Interviewer: A phenylalanine stands out among the leucines and isoleucines on the helices of this target, a phosphatase from Gammaproteobacteria.

The target sequence is: MSKHYEKHAEEITAAFLELLDDEVAGQISQENRNELAMLIEASISTAVFDQLEHAADEVAALSSKLRHYAEHYDKASA

The starting design, a minibinder of 84 residues, is: SNLTIKEVEERIKYFNELADKHGKPFLEAVKEAYEPGSMDNLINEIVIILLYYLVKVDPNISDDDLYKIYLKLKKKVKEIDKDL

Folding the sequences together gives this model.
């Protein structure tokens, strides 16, 4: 079963290891690499969910503002 | 997998506590720049996780070397993350 961002997390983990000296990178076990990728995938998924929730709040606020303008615009025509 | 927001926060908190124990003021400054719900905050969170593992593996790494790796890593993560 694949996670939404598993490939991105693995790419990020690999890019991180490429920035390190070979001796330091060699000290990061496969178990540590798997844990890093899992934490990164979870962070991406959580941030995407938070951004979607924030965007939904902004749309709701805009909707309320537009309804308010429509109500007061009609009063000006009366 | 269905990691909850709380489980992610607990893992990040654990790595933050490890960094505090090792006394890395640079990492503290990066954590303080984190703002929930932004894509830049996602990039910083990922970078923080990776740097905590680096400090765990190489506890004598200097703050200057950490900063240089941080800059390069942030750029790389941003490039990979562009499709999110």
């Amino acid at each position: 079963m694949s996670k939404h961002y598993e490939k991105h997390a693995e790419e990020i983990t690999a890019a991180f290891l490429e920035l390190l000296d070979d001796e330091v990178a060699g000290q990061i076990s496969q178990e540590n690499r798997n844990e890093l990728a899992m934490l990164i995938e979870a962070s991406i998924s959580t941030a995407v969910f938070d951004q979607l929730e924030h965007a939904a709040d902004e749309v709701a606020a805009l909707s309320s503002k537009l309804r308010h303008y429509a109500e007061h615009y009609d009063k000006a025509s009366a | 997998s269905n990691l909850t927001i709380k489980e992610v926060e607990e893992r990040i908190k654990y790595f933050n506590e490890l960094a505090d124990k090792h006394g890395k003021p640079f990492l503290e400054a990066v954590k303080e720049a984190y703002e929930p719900g932004s894509m830049d905050n996602l990039i910083n969170e990922i970078v923080i996780i990776l740097l905590y593992y680096l400090v765990k593996v190489d506890p004598n790494i200097s703050d200057d070397d950490l900063y240089k790796i941080y800059l390069k890593l942030k750029k790389k993560v941003k490039e990979i993350d562009k499709d999110l």

What kind of evidence do we have?

Designer: All structures and outcomes here come from a structural model, so they are plausible but unconfirmed by measurement. The starting design, our running best to begin with, has no reliable placement on the target.

Interviewer: What does Val57 to Ile do, in the binder's third helix?

Designer: It is predicted to be harmless, but no help. The side chain grows a little, neither version docks convincingly, and Val57 stays.

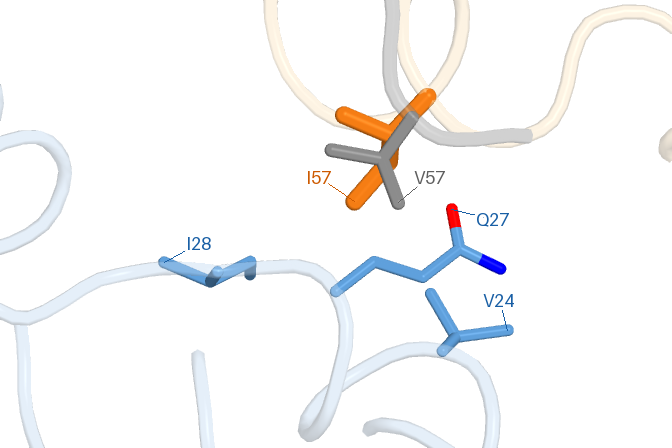
Val57 to Ile, with the old side chain gray, the new one orange, and target Val24, Gln27 and Ile28 blue. Each close-up shows one of several predicted models, with close polar atoms joined by dashes; the text counts only contacts that most of the models share.

Interviewer: And Leu73 to Trp, in the fourth helix?

Designer: That mutant ranks worse. Tryptophan is much bulkier, but there are no trustworthy contacts to show whether bulk is the cause.

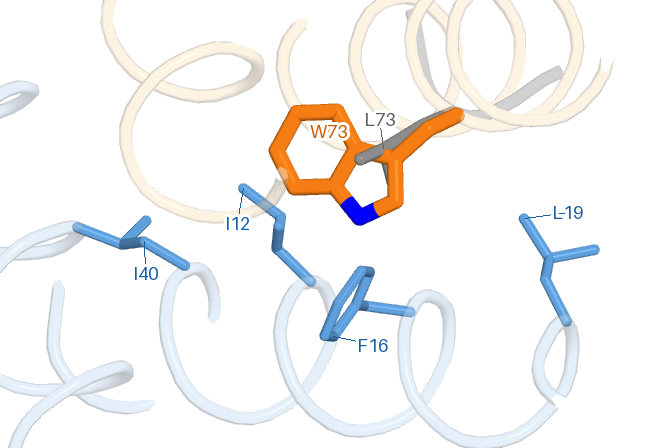
Leu73 to Trp, with target Ile12, Phe16, Leu19 and Ile40.

Interviewer: What about Leu50 to Ile, in the third helix?

Designer: The calculation disfavors it. The side chain keeps its size while branching closer to the backbone, and the binder's placement remains uncertain.

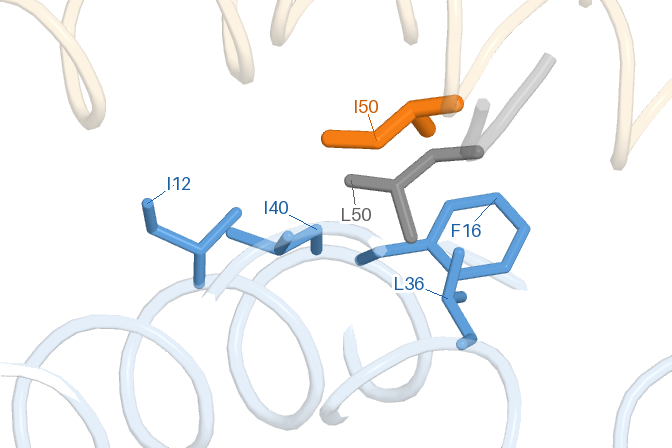
Leu50 to Ile, with target Ile12, Phe16, Leu36 and Ile40.

Interviewer: Suppose that helix takes Met39 to Thr and Ile46 to Met together.

Designer: The pair ranks about level with the running best and is not kept. Met46 lies against target Ile12, Ile40 and Ile44, while Thr39 finds no lasting partner. Methionine suits such a greasy patch, yet the mutant gains nothing overall.

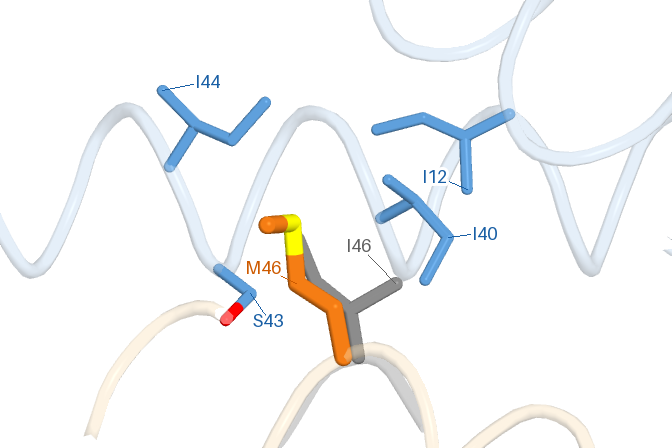
Ile46 to Met, with target Ile12, Ile40, Ser43 and Ile44.

Interviewer: How does Ile69 to Thr fare, in the fourth helix?

Designer: It is predicted to impair binding. Threonine is more polar and less suited to helices, which might unsettle the binder, though no dependable contacts support that.

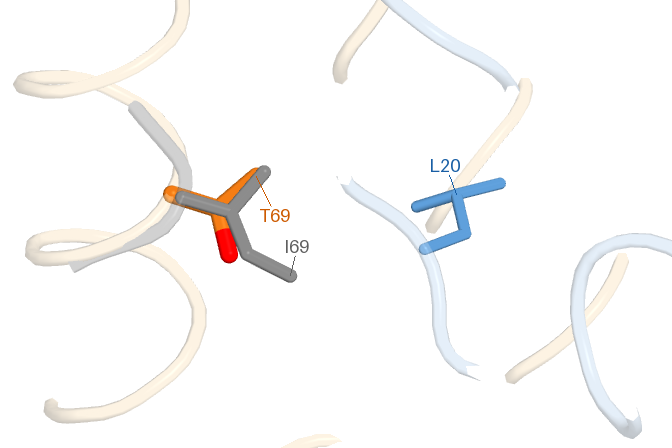
Ile69 to Thr, with target Leu20.

Interviewer: And Leu84 to Met, at the binder's tail?

Designer: The calculation is indifferent. One hydrophobic side chain replaces another, the docking stays unresolved, and Leu84 remains.

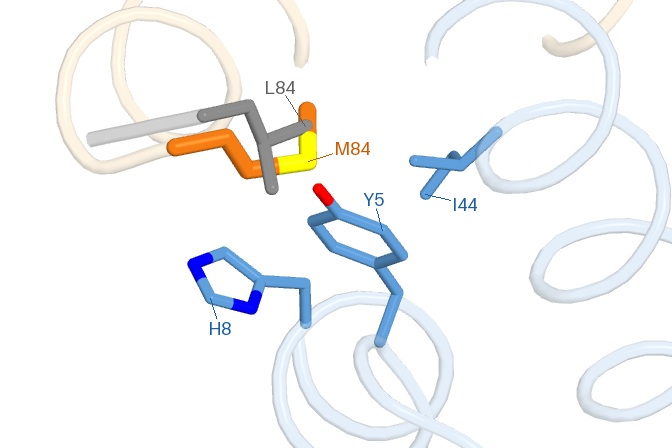
Leu84 to Met, with target Tyr5, His8 and Ile44.

Interviewer: What happens with Tyr53 to Ile, in the third helix?

Designer: It is computed to be unfavorable. An aromatic ring and a hydroxyl disappear, but without a settled complex I cannot say which matters.

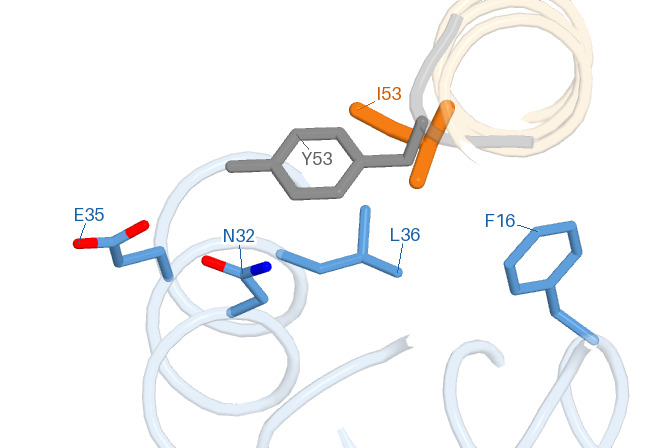
Tyr53 to Ile, with target Phe16, Asn32, Glu35 and Leu36.

Interviewer: And Ile5 to Glu, in the first helix?

Designer: It ranks about the same. Adding a charge there leaves the binder's position just as unclear, and the start is still the running best.

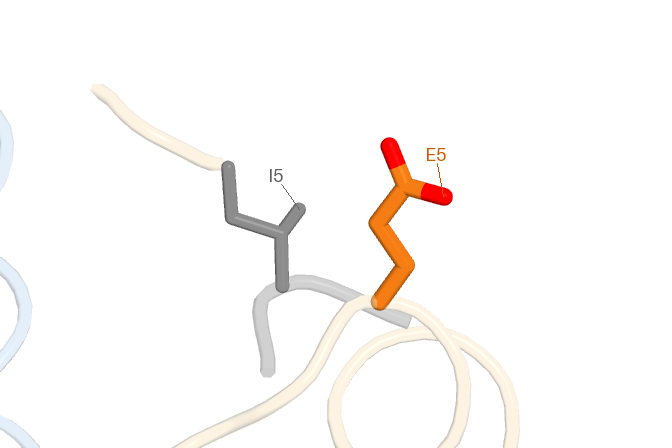
Ile5 to Glu, with the old binder laid onto the new pose and no target residue near enough to draw.

Interviewer: What about Leu42 to Glu with Leu54 to Tyr, both in the third helix?

Designer: Together they are predicted to be harmful. Both make the helix more polar, which could cost hydrophobic packing, but the complex is poorly defined and neither mutation can be singled out.

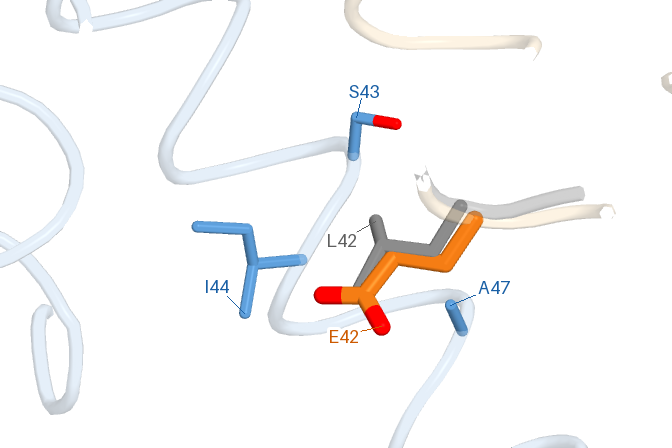
Leu42 to Glu, with target Ser43, Ile44 and Ala47.

Interviewer: How does Leu50 to Ala fare?

Designer: It ranks far better and becomes the running best. With leucine the binder has no clear placement, whereas Ala50 nestles against target Phe16 and Leu36. My inference is that a methyl group lets the helix lie close to those residues, while leucine or isoleucine holds it away.

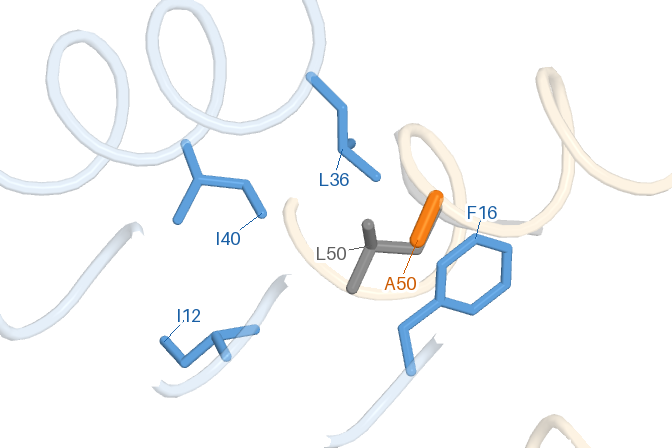
Leu50 to Ala, with target Ile12, Phe16, Leu36 and Ile40.

Interviewer: With Ala50 in place, what does its neighbor Leu51 to Phe do?

Designer: It is disfavored by the calculation. Leu51 only grazes target Phe16, and Phe51 presses against it. Binder Ile49 and Ile80 pick up target Leu36 and His8 respectively, but binder Ile46 loses target Ile44, and binder Lys76 loses target Leu19. The ring may buy local contact at the expense of the wider fit.

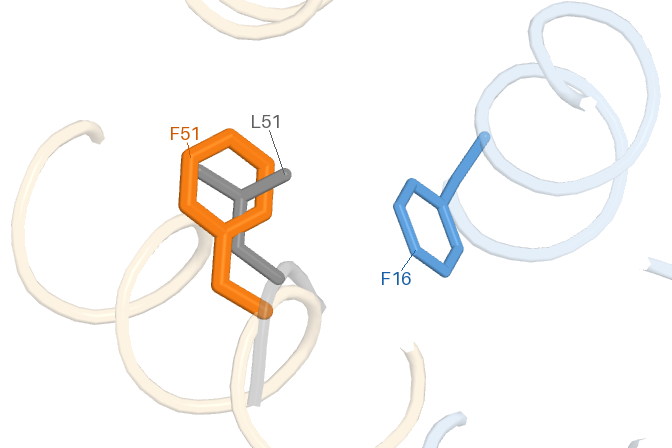
Leu51 to Phe, with target Phe16.

Interviewer: And Asp81 to Leu, in the fourth helix?

Designer: This is predicted to improve binding, and it is carried forward. Asp81 has no stable contact with the target, while Leu81 rests on target His8, Ile12 and Ile44. Binder Ile80 also gains target His8, although binder Lys76 lets go of target Leu19. Leucine probably covers this largely nonpolar patch better than a carboxylate, which prefers water.

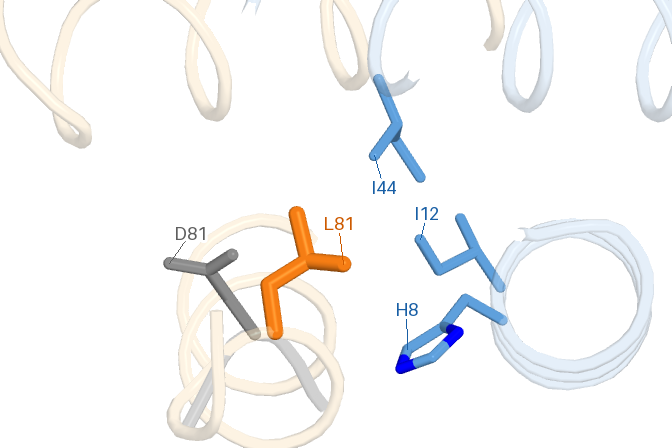
Asp81 to Leu, with target His8, Ile12 and Ile44.

Interviewer: What about Phe26 to Ser, in a binder loop?

Designer: It is computed to be neutral, so Phe26 stays. The phenylalanine has no consistent target contact in this design, and serine merely brushes target Leu39, so little appears to be lost or gained.

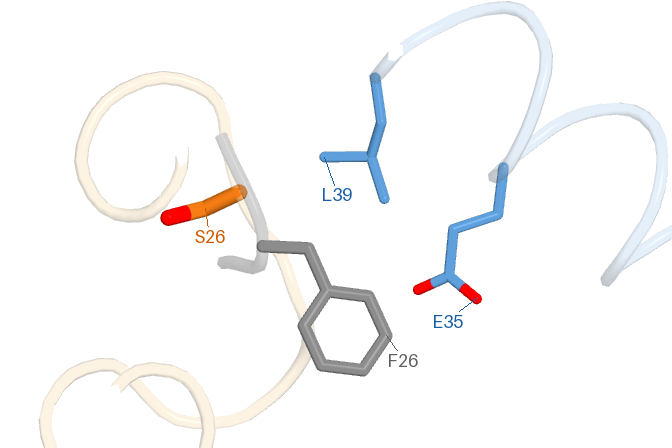
Phe26 to Ser, with target Glu35 and Leu39.

Interviewer: Suppose Tyr34 to Val, in a loop, comes with Lys72 to Tyr, in the fourth helix.

Designer: That mutant ranks worse. Neither residue at position 34 holds on to the target, and Tyr72 leans on target Leu19 as lysine does. Binder Glu45 even gains a hydrogen bond to target Ser43, so the contacts do not explain the decline.

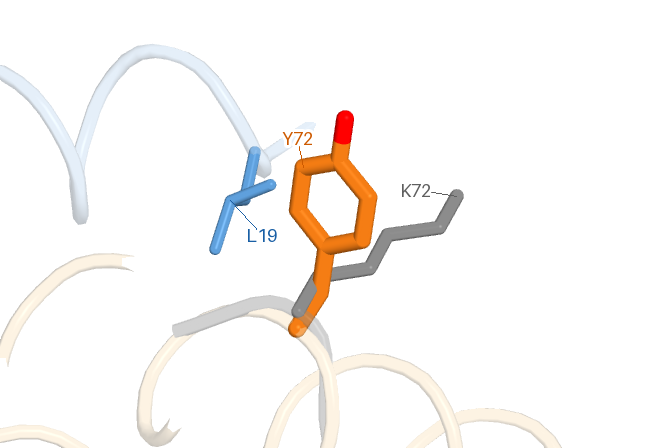
Lys72 to Tyr, with target Leu19.

Interviewer: What does Ala50 to Trp do?

Designer: It is predicted to impair binding severely. Tryptophan keeps alanine's partners, target Phe16 and Leu36, and reaches target Thr13 and Ile40 too. But the binder shifts, and its Tyr53 loses both packing and a hydrogen bond with target Glu35. The large ring seems to act as a wedge, touching more while spoiling the fit nearby.

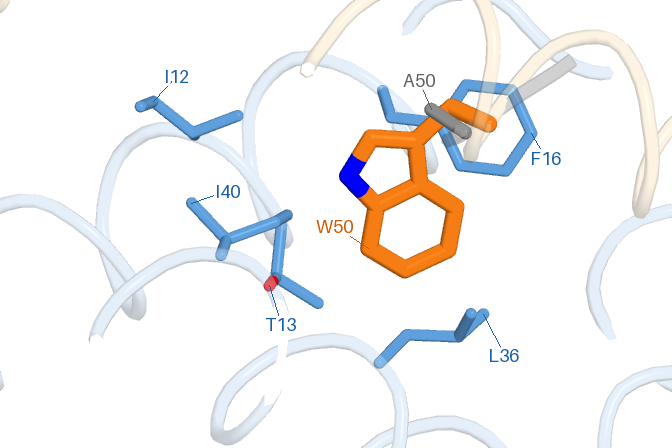
Ala50 to Trp, with target Ile12, Thr13, Phe16, Leu36 and Ile40.

Interviewer: And Leu27 to Pro, in the second helix, with Glu45 to Leu, in the third?

Designer: The pair is favored by the calculation and joins the running best. Neither old residue engages the target steadily. Pro27 lightly touches target Met38 and Leu39, and Leu45 skims target Ser43. Elsewhere, binder Lys24 forms a salt bridge with target Glu35, binder Val30 meets target Leu39, and binder Tyr34 meets target Thr46, while binder Ile46 loses target Ile44. The benefit may be indirect, through a better seating of the second helix and its loops, and neither mutation can take sole credit.

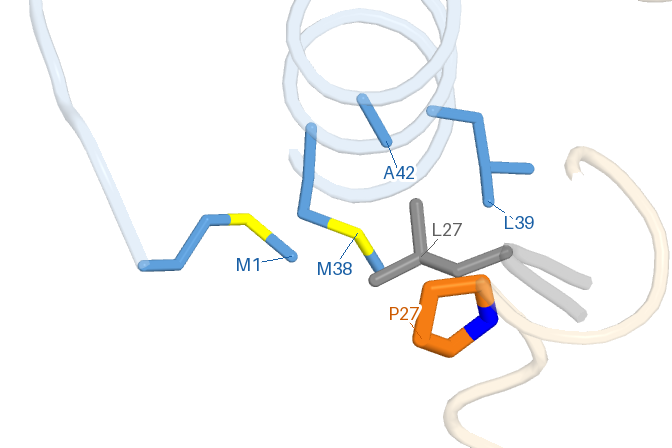
Leu27 to Pro, with target Met1, Met38, Leu39 and Ala42.

Interviewer: What about Ala50 to Ile with Val57 to His?

Designer: They are computed to be strongly unfavorable. Ile50 adds target Ile40 to alanine's contacts. Val57 sits against target Gln27 and Ile28, whereas His57 keeps Ile28 and hydrogen bonds to target Asn32. The binder moves, gaining contacts with target His8, Ile44 and Gln51, but its Lys24 salt bridge breaks and its Phe26 and Val30 leave target Leu39. Crowding at position 50 would agree with the other mutants there, though histidine may contribute.

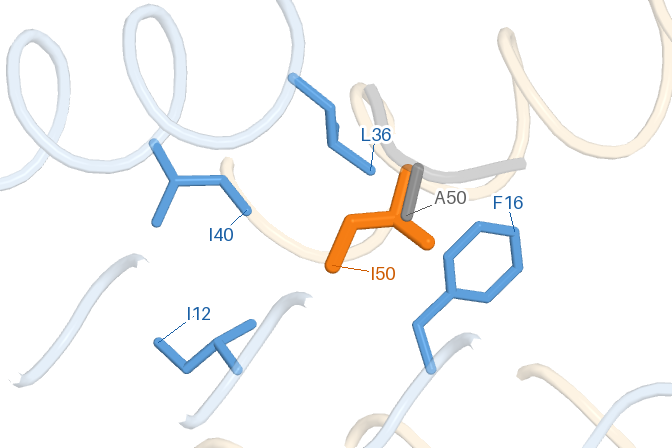
Ala50 to Ile, with target Ile12, Phe16, Leu36 and Ile40.

Interviewer: Which design comes out on top?

Designer: The one carrying Leu27 to Pro, Glu45 to Leu, Leu50 to Ala and Asp81 to Leu. It ranks far better than the start, with a confidently predicted interface.

Its sequence is: SNLTIKEVEERIKYFNELADKHGKPFPEAVKEAYEPGSMDNLINLIVIIALYYLVKVDPNISDDDLYKIYLKLKKKVKEILKDL

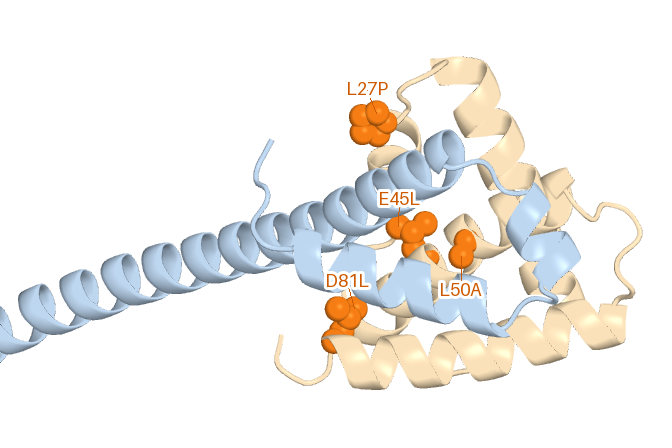
The whole final complex, with the target pale blue, the binder pale orange, and side chains that differ from the start as orange spheres.

Interviewer: So what does this target want from a binder?

Designer: The predictions favor a hydrophobic face on the binder's third and fourth helices, with a small residue, Ala50, opposite target Phe16 and Leu36. Along the third helix, binder Leu42, Ile46, Ile49, Leu54 and Val57 supply aliphatic packing. On the fourth, binder Leu73 covers target Ala15, Phe16 and Leu19, while binder Val77, Ile80 and Leu81 gather around target Ile12, with leucine preferred to aspartate at 81.

Polar pairing centers on target Glu35, which takes a hydrogen bond from binder Tyr53 and a salt bridge from binder Lys24. Beside it, binder Phe26 and Val30 cover target Leu39, and binder Pro27 and Leu45 are favored as a pair.

Above all, the predictions argue against bulk at binder position 50. They also disfavor phenylalanine at 51, tryptophan at 73, isoleucine at 53 and threonine at 69, the last three judged only in the starting design. A side chain that touches more of the target is not favored for that alone, so check what it displaces.